# Designing an antibody Fv against a DUF1971 domain-containing protein

The target, a DUF1971 domain-containing protein from Pseudovibrio japonicus: MPLLDLKLPDGVVKYSTTKEFSEGSFPKALERDHSTKPGVWGVLCVTSGSVVFHDVKLNETREIQTGEKQVILPETLHSARASKDARFFVEFYSANQEQPKGAAEEGA

The starting Fv, numbered sequentially along each chain: VH: EVQLVESGGGLVKPGGSLKLSCAASGFIYDSDPMSWVRQTPEKRLEWVAMIIEAFHLEYYPDSVKGRFTISRDNAKNTLYLQMSSLRSEDTAMYYCAREVNAEDKVYWGQGTLVTVSS VL: DIQMTQSPASQSASLGESVTITCLASQTINDDLAWYQQKPGKSPQLLIYAADNLQDGVPSRFSGSGSGTKFSFKISSLQAEDFVSYYCQQYYSTVYTFGGGTKLEIK

Folding the sequences together gives this model.
């Protein structure tokens, strides 16, 4: 399944949004293959430059351009590398009441 | 400059629990990975927990998974390690470590000693 | 977990000599390899990241090389303060692992 075709499932709700990252401020540990929590989806939002995203299970790579978004599946190994001029942030979604106590669900 | 100061170490019996703290004396981005690293009496270094708060991620090696929990209290600027079901092989100096992505640096505390003995 | 095999466990050398320490990874870790120095009674200090990048303030007599599964760390023209312990560490996975360490002793 191409990365572009991934969609958030019905019934998930945004509970958190990161600050905006640059290439220099993004955690190095997450530039390499890593897995995320069960039941948690991400949406990578690129606001400047580009980000190369790779999903290990799908064996798919996508360069996400300015103004584009990428759905990140839970529990799969993936990696992201930003261009020098990139700005981007990540939104986190889960099914209702499965997240850490209270805050993002109420603030979204 | 950020300083990291660990506390909460001590003597505990096998099967017991202990909670370590790491107080930071400066600003720490919630996207900076923070970790606990232990050094055994044999001088082996073992990474035992990592948290990336901005991404709601925690990671553990198999040796401590299910027994140790890393957490962070941003209001208190403090990192924690909750240890349970402690074993003699958990005896070590426990260090708090912070990766500073923008600087390509890792900062370490001075360590706190945990001894698990009958 | 990715196993890091570091050799030798100890090495004797004289001032002004060169030494090389090797780490082998159980799978490819690309260039995601750090080298640490640890002085007695102190916490580890990062010397080299990404296999061959010297941390700011690290003397040029220290160098690293390698990629994939085999990595080398070299100290040229050994100084008295270099006779301490060294560790490799992979950060390719989110479960970091260290080599067993190398204690460098003066002859």
């Amino acid at each position: 399944m191409p990365l572009l075709d991934l969609k958030l499932p019905d019934g998930v709700v945004k509970y958190s949004t990161t600050k905006e990252f640059s290439e220099g401020s993004f955690p190095k540990a997450l530039e390499r293959d890593h897995s995320t929590k069960p039941g948690v989806w991400g949406v990578l939002c690129v606001t400047s430059g580009s980000v190369v995203f790779h999903d290990v299970k799908l064996n798919e790579t996508r360069e996400i351009q300015t103004g584009e978004k990428q759905v990140i599946l839970p529990e799969t190994l993936h990696s992201a590398r930003a261009s020098k001029d990139a700005r981007f942030f990540v939104e986190f979604y889960s099914a209702n009441q499965e997240q850490p106590k209270g805050a993002a669900e109420e603030g979204a | 400059e950020v300083q990291l100061v660990e506390s909460g170490g001590g003597l505990v019996k096998p099967g017991g629990s202990l909670k370590l703290s790491c107080a930071a004396s400066g600003f720490i981005y919630d996207s900076d990975p923070m970790s606990w690293v232990r050094q055994t009496p044999e001088k082996r270094l073992e990474w035992v927990a990592m948290i990336i708060e901005a991404f709601h991620l925690e990671y553990y090696p198999d040796s401590v998974k299910g027994r140790f929990t890393i957490s962070r209290d941003n209001a208190k600027n403090t990192l924690y390690l909750q240890m349970s079901s402690l074993r003699s092989e958990d005896t070590a100096m426990y260090y708090c470590a912070r990766e500073v992505n923008a600087e390509d640096k890792v900062y370490w505390g001075q360590g706190t000693l945990v001894t698990v003995s009958s | 977990d990715i196993q890091m095999t570091q050799s030798p466990a100890s090495q004797s050398a004289s001032l002004g000599e060169s030494v090389t320490i090797t780490c082998l990874a159980s799978q490819t870790i690309n260039d995601d390899l750090a080298w640490y120095q640890q002085k007695p009674g102190k916490s580890p200090q990062l010397l080299i990241y990404a296999a061959d990048n010297l941390q700011d303030g690290v003397p040029s007599r220290f160098s690293g090389s390698g990629s994939g599964t085999k990595f080398s760390f070299k100290i040229s023209s050994l100084q008295a303060e270099d006779f301490v312990s060294y560790y490799c560490q992979q950060y390719y996975s989110t479960v970091y692992t260290f080599g067993g360490g190398t204690k460098l002793e003066i002859k």

All structures and binding outcomes here are computed predictions, not measurements.

## VH Tyr29 to Phe and VL Ser93 to Asn

VH Tyr29, in CDR-H1, grazes target Lys19, while VL Ser93, in CDR-L3, has no lasting contact. Does binding get better or worse with Phe and Asn in their places?

Most likely neither, so the starting Fv remains the working design. Neither new residue holds a target contact.

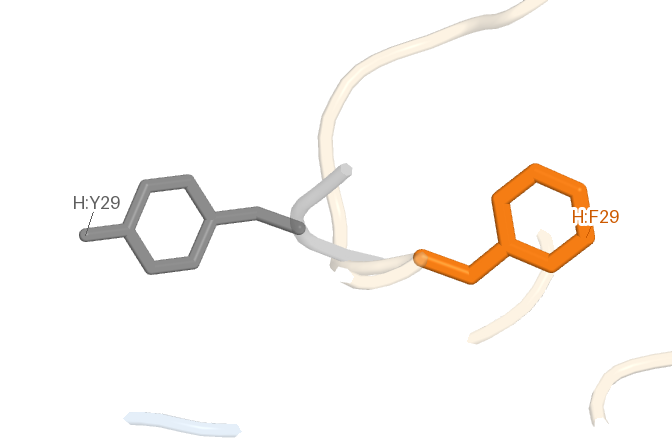
VH Tyr29 to Phe, with the old binder overlaid on the new pose, in the close-up colours of gray for old, orange for new and blue for target residues, though none is near enough to draw. Throughout, dashed lines are the polar contacts of just the one model drawn; the discussion ignores those that don't recur across predictions.

## VH Asn101 to Pro

Asn101, in CDR-H3, lies against target Ser25, Phe26 and Pro27. Does predicted binding rise with Pro?

Yes, it rises, and Pro101 joins the working design. It keeps all three contacts, perhaps while stiffening the loop. VL Asp32 and Tyr91 now engage target Lys28, although VH His56 loses its hydrogen bonds to target Ser16 and Lys37.

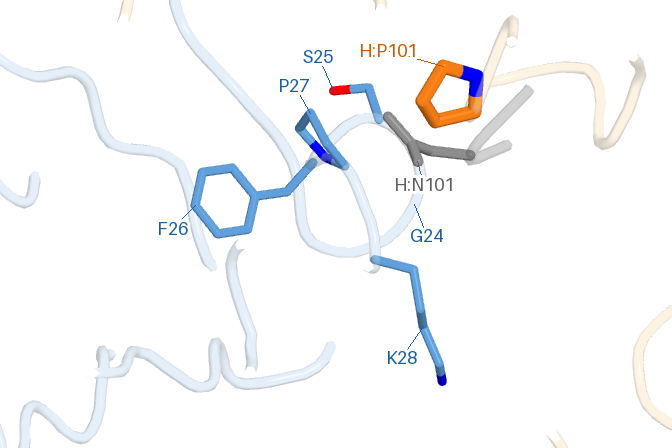
VH Asn101 to Pro beside target Gly24 through Lys28.

## VH Tyr59 to Gln and VL Tyr96 to Asp

VH Tyr59, in CDR-H2, brushes target Leu30 and His34, and VL Tyr96, in CDR-L3, brushes target Ala29. Are Gln and Asp an improvement or a liability?

They improve predicted binding, and both are kept. The pose shifts, and each lightly touches target Arg32, which trades its salt bridge with VL Asp32 for a backbone hydrogen bond with VL Tyr91. Smaller polar groups may suit this arginine's surroundings.

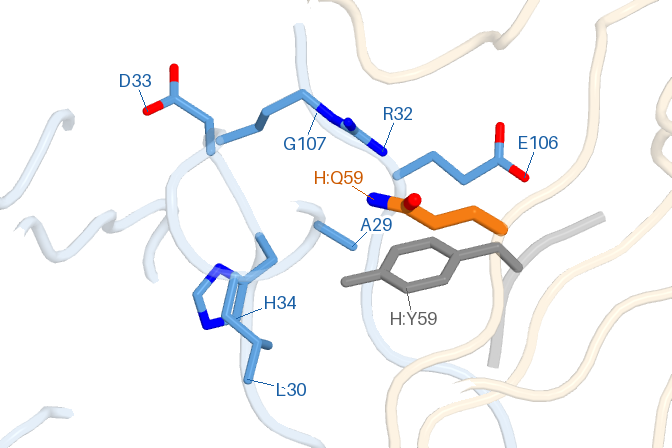
VH Tyr59 to Gln near target Leu30, Arg32, Asp33 and His34.

## VH Pro101 to Tyr

Pro101 now rests on target Ser25 and Pro27. Does Tyr push affinity up or down?

Far down, by prediction, so Pro stays. Tyr meets target Phe26, Pro27 and Lys28 in a shifted pose, suggesting that its large ring does not fit the earlier arrangement.

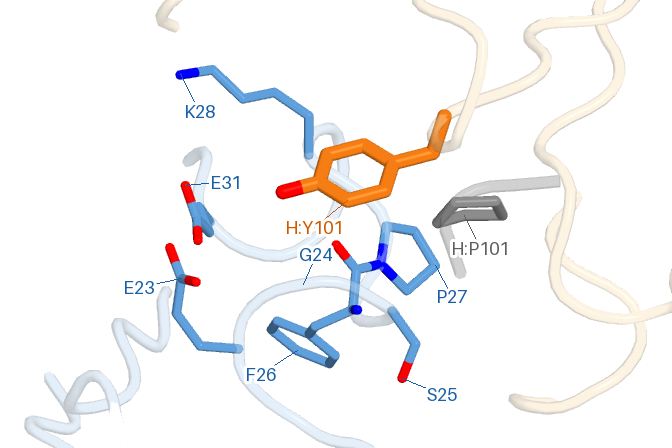
VH Pro101 to Tyr beside target Phe26, Pro27 and Lys28.

## VH Ala54 to Phe and VL Asp32 to Trp

VH Ala54, in CDR-H2, skims target Thr18 and Phe92, while VL Asp32, in CDR-L1, forms a salt bridge with target Lys28. Do two aromatic replacements help or hurt?

They are predicted to hurt badly and are dropped. No reliable pose emerges. Crowding or the missing charge could be responsible.

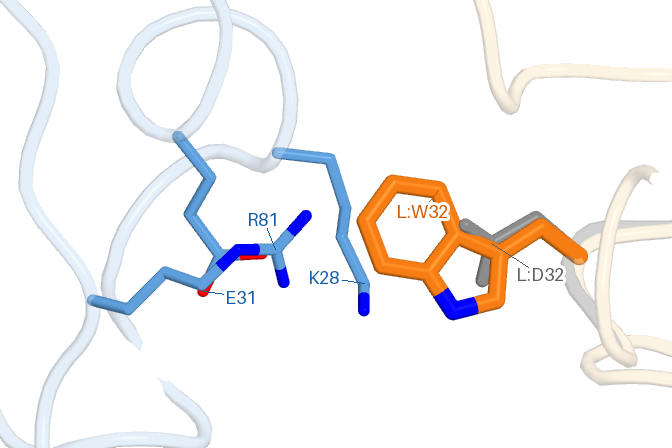
VL Asp32 to Trp, overlaid on the earlier design's pose near target Lys28, Glu31 and Arg81.

## VH Pro101 to Gly

Does binding get better or worse when Gly replaces the proline against target Ser25 and Pro27?

Worse, most likely, so Pro remains. The pose moves, Gly only grazes target Gly24, and VH Ala102 leaves target Ser25. With Asn, Tyr and Gly all behind Pro, this position seems to favor compact, rigid packing.

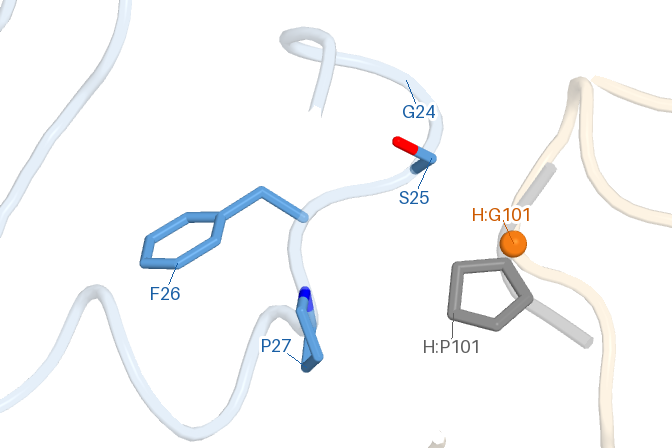
VH Pro101 to Gly beside target Gly24 through Pro27.

## VH Leu57 to Glu

Leu57, in CDR-H2, leans on target His34. Does predicted binding rise with Glu?

No, it falls, and Leu stays. Glu lies against target Leu30 instead, a nonpolar neighbor that probably offers its charge little compensation.

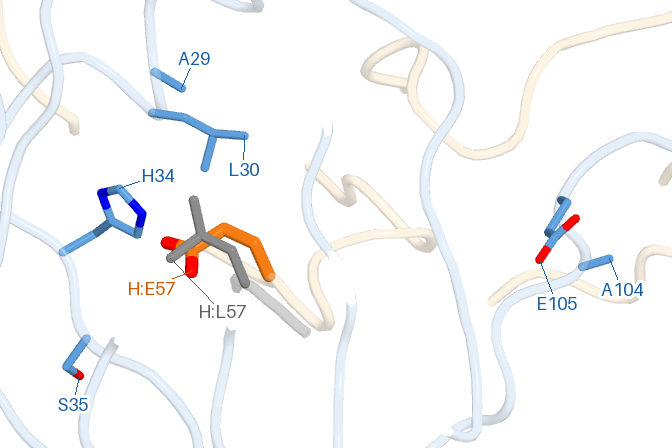
VH Leu57 to Glu near target Leu30 and His34.

## VH Tyr29 to Glu and VH Glu53 to Gln

Tyr29 now rests against target Lys19, while Glu53, in CDR-H2, has no persistent partner. Is this pair an improvement or a liability?

It improves predicted binding and is carried forward. Glu29 lightly touches target Lys19, and Gln53 target Lys101. An acid near Lys19 may help, but such faint contacts explain little.

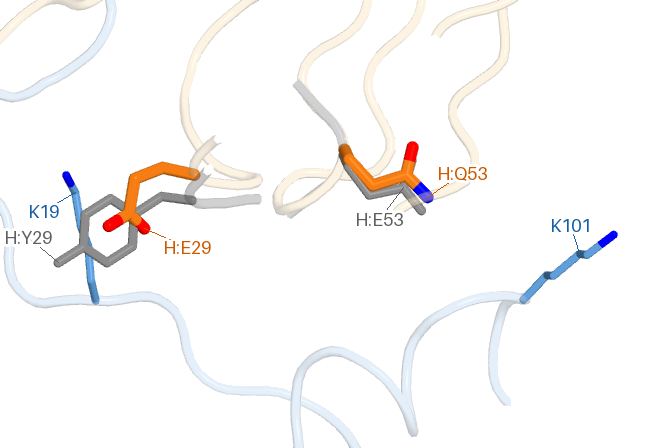
VH Tyr29 to Glu and Glu53 to Gln with target Lys19 and Lys101.

## VH Phe55 to Ala, VH Glu99 to Ala and VL Ser93 to Gly

VH Phe55, in CDR-H2, nestles among target Thr18, Phe21, Leu30, Val90 and Phe92. VH Glu99, in CDR-H3, grazes target Lys28, and VL Ser93 grazes target Arg32. Does trimming all three push affinity up or down?

Far down in the prediction, and none is kept. The pose shifts, Ala55 retains only target Phe92, and Ala99 loses contact, though Gly93 makes a backbone hydrogen bond to target Arg32. Lost hydrophobic packing is the likeliest cause, but the trial does not isolate it.

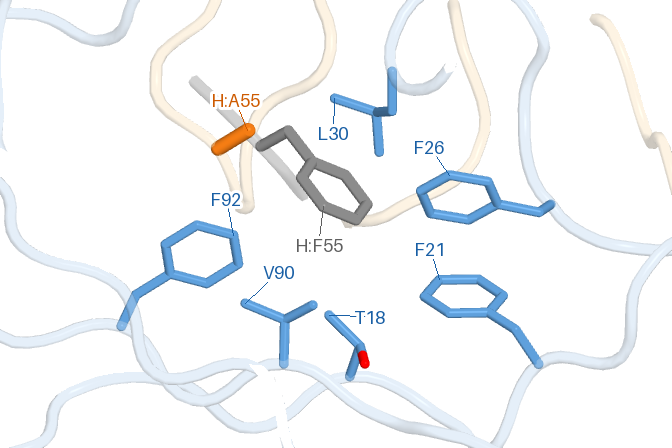
VH Phe55 to Ala among target Thr18, Phe21, Phe26, Leu30, Val90 and Phe92.

## VH Ile52 to Leu and VL Asp32 to Glu

VH Ile52, in CDR-H2, covers target Pro27 and Leu30, and VL Asp32 pairs with target Lys28. Do Leu and Glu help or hurt?

They hurt predicted binding and are set aside. Those contacts survive, but the longer Glu32 comes close to target Glu31. Charge repulsion may be the cost, as may leucine's different shape.

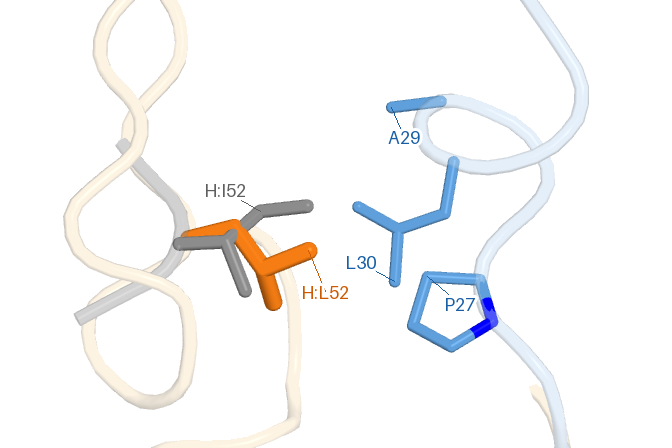
VH Ile52 to Leu beside target Pro27, Ala29 and Leu30.

## VH Leu57 to Val

Does binding get better or worse with Val replacing the leucine against target His34?

Better, most likely, and Val57 is adopted. It keeps that contact, while VH Phe55 gains target Phe26, and VH His56 gains target Val40 and a backbone hydrogen bond with target Lys37. A shorter nonpolar side chain may let the loop settle closer.

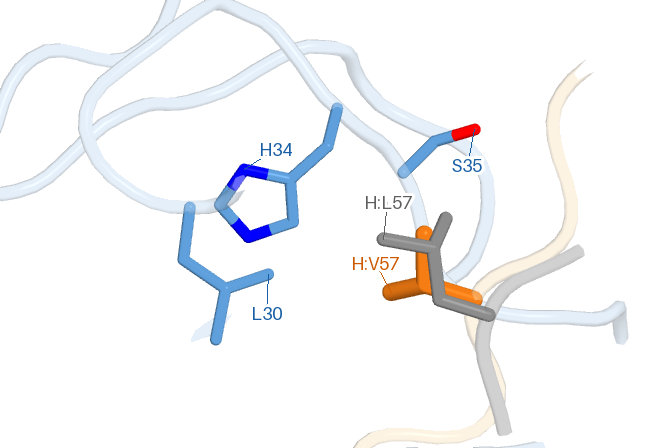
VH Leu57 to Val near target Leu30, His34 and Ser35.

## VH Glu29 to Asp, VH His56 to Tyr and VL Ser93 to Lys

VH Glu29 brushes target Lys19. VH His56, in CDR-H2, touches target Tyr15, Lys37, Val40 and Phe92, hydrogen-bonding to the first two. VL Ser93 has a backbone hydrogen bond with target Arg32. Does predicted binding rise after these substitutions?

Yes, it rises, and all three are kept. Asp29 forms a salt bridge with target Lys19. Tyr56 lies against target Tyr15, Val40, Phe92 and Gly102, hydrogen-bonds to Ser16 and keeps the Lys37 backbone bond. Lys93 merely grazes target Arg32, so the VH changes seem the likelier contributors.

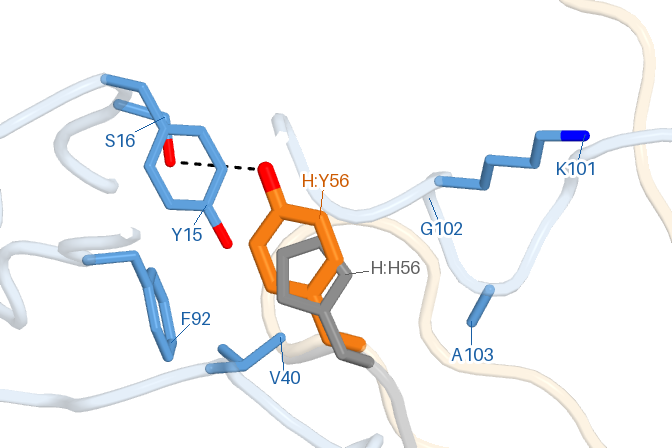
VH His56 to Tyr among target Tyr15, Ser16, Val40, Phe92 and Gly102.

## VL Tyr91 to Thr

Tyr91, in CDR-L3, rests on target Lys28 and makes a backbone hydrogen bond to target Arg32. Is Thr an improvement or a liability?

Neither; it is predicted to be neutral, and Tyr stays. Thr loses the packing but keeps the hydrogen bond, suggesting that the ring is dispensable.

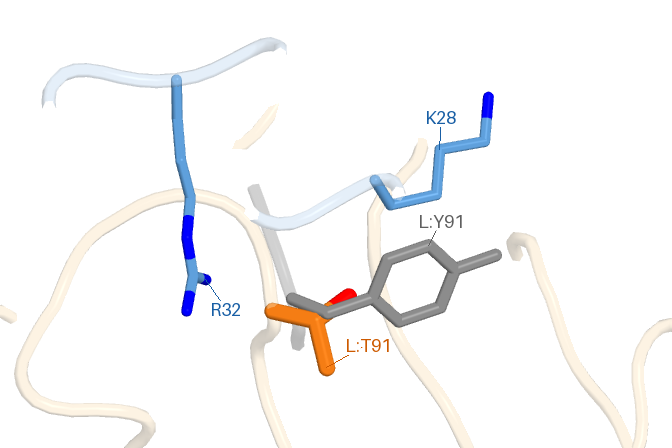
VL Tyr91 to Thr with target Lys28 and Arg32.

## VL Tyr92 to His and VL Thr94 to Gln

In CDR-L3, Tyr92 skims target Arg32 and Thr94 hydrogen-bonds to it. Do His and Gln push affinity up or down?

Neither direction, the prediction suggests, so the working design stands. Both only brush Arg32, and VL Asp32 loses its salt bridge, while VH Tyr56 gains target Ala103. The contacts do not readily explain the tie.

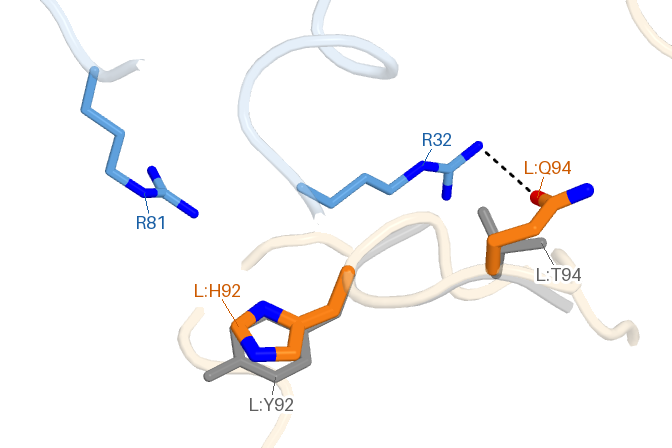
VL Tyr92 to His and Thr94 to Gln near target Arg32 and Arg81.

## VH Val57 to Ile and VH Glu58 to Val

In CDR-H2, Val57 touches target His34, and Glu58 lies along target Lys37 in a salt bridge. Do Ile and Val help or hurt?

They hurt predicted binding greatly and are dropped. Ile57 still touches His34, but Val58 has no stable contact, and VH Tyr56 loses target Val40 and its Lys37 backbone bond. The missing salt bridge is a plausible cause, though extra bulk at VH 57 may contribute.

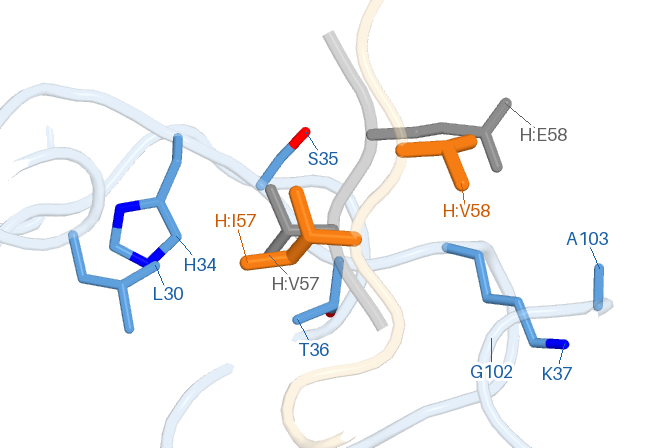
VH Val57 to Ile and Glu58 to Val near target His34 through Lys37.

## What this target wants from a binder

The best design carries VH Asp29, Gln53, Tyr56, Val57, Gln59 and Pro101, with VL Lys93 and Asp96. It is predicted to bind far better than the start, with a confidently modelled interface.

Its sequence: VH: EVQLVESGGGLVKPGGSLKLSCAASGFIDDSDPMSWVRQTPEKRLEWVAMIIQAFYVEQYPDSVKGRFTISRDNAKNTLYLQMSSLRSEDTAMYYCAREVPAEDKVYWGQGTLVTVSS VL: DIQMTQSPASQSASLGESVTITCLASQTINDDLAWYQQKPGKSPQLLIYAADNLQDGVPSRFSGSGSGTKFSFKISSLQAEDFVSYYCQQYYKTVDTFGGGTKLEIK

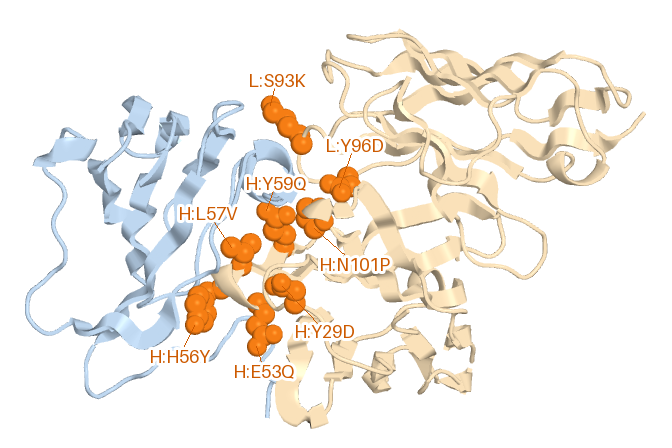
The final complex, with the target pale blue, the binder pale orange and side chains that differ from the start as orange spheres.

The predictions favor a largely hydrophobic CDR-H2 core: VH Ile52 on target Pro27 and Leu30, aromatic VH Phe55 among target Phe21, Phe26, Leu30, Val90 and Phe92, and VH Tyr56 by target Tyr15 and Val40. They prefer small, nonpolar Val at VH 57 and rigid Pro at VH 101, against target Ser25 through Pro27.

Around this core, acids meet the target's positive charges: VH Asp29 with Lys19, VH Glu58 with Lys37, VL Asp32 with Lys28 and VL Asp96 with Arg32. VL 91, 92 and 94 appear more tolerant.

The predictions argue against Tyr or Gly at VH 101 and Glu at VH 57. Less certainly, since these came with other substitutions, they disfavor shrinking VH Phe55, removing the charge of VH Glu58, and adding bulk at VH 54 or VL 32.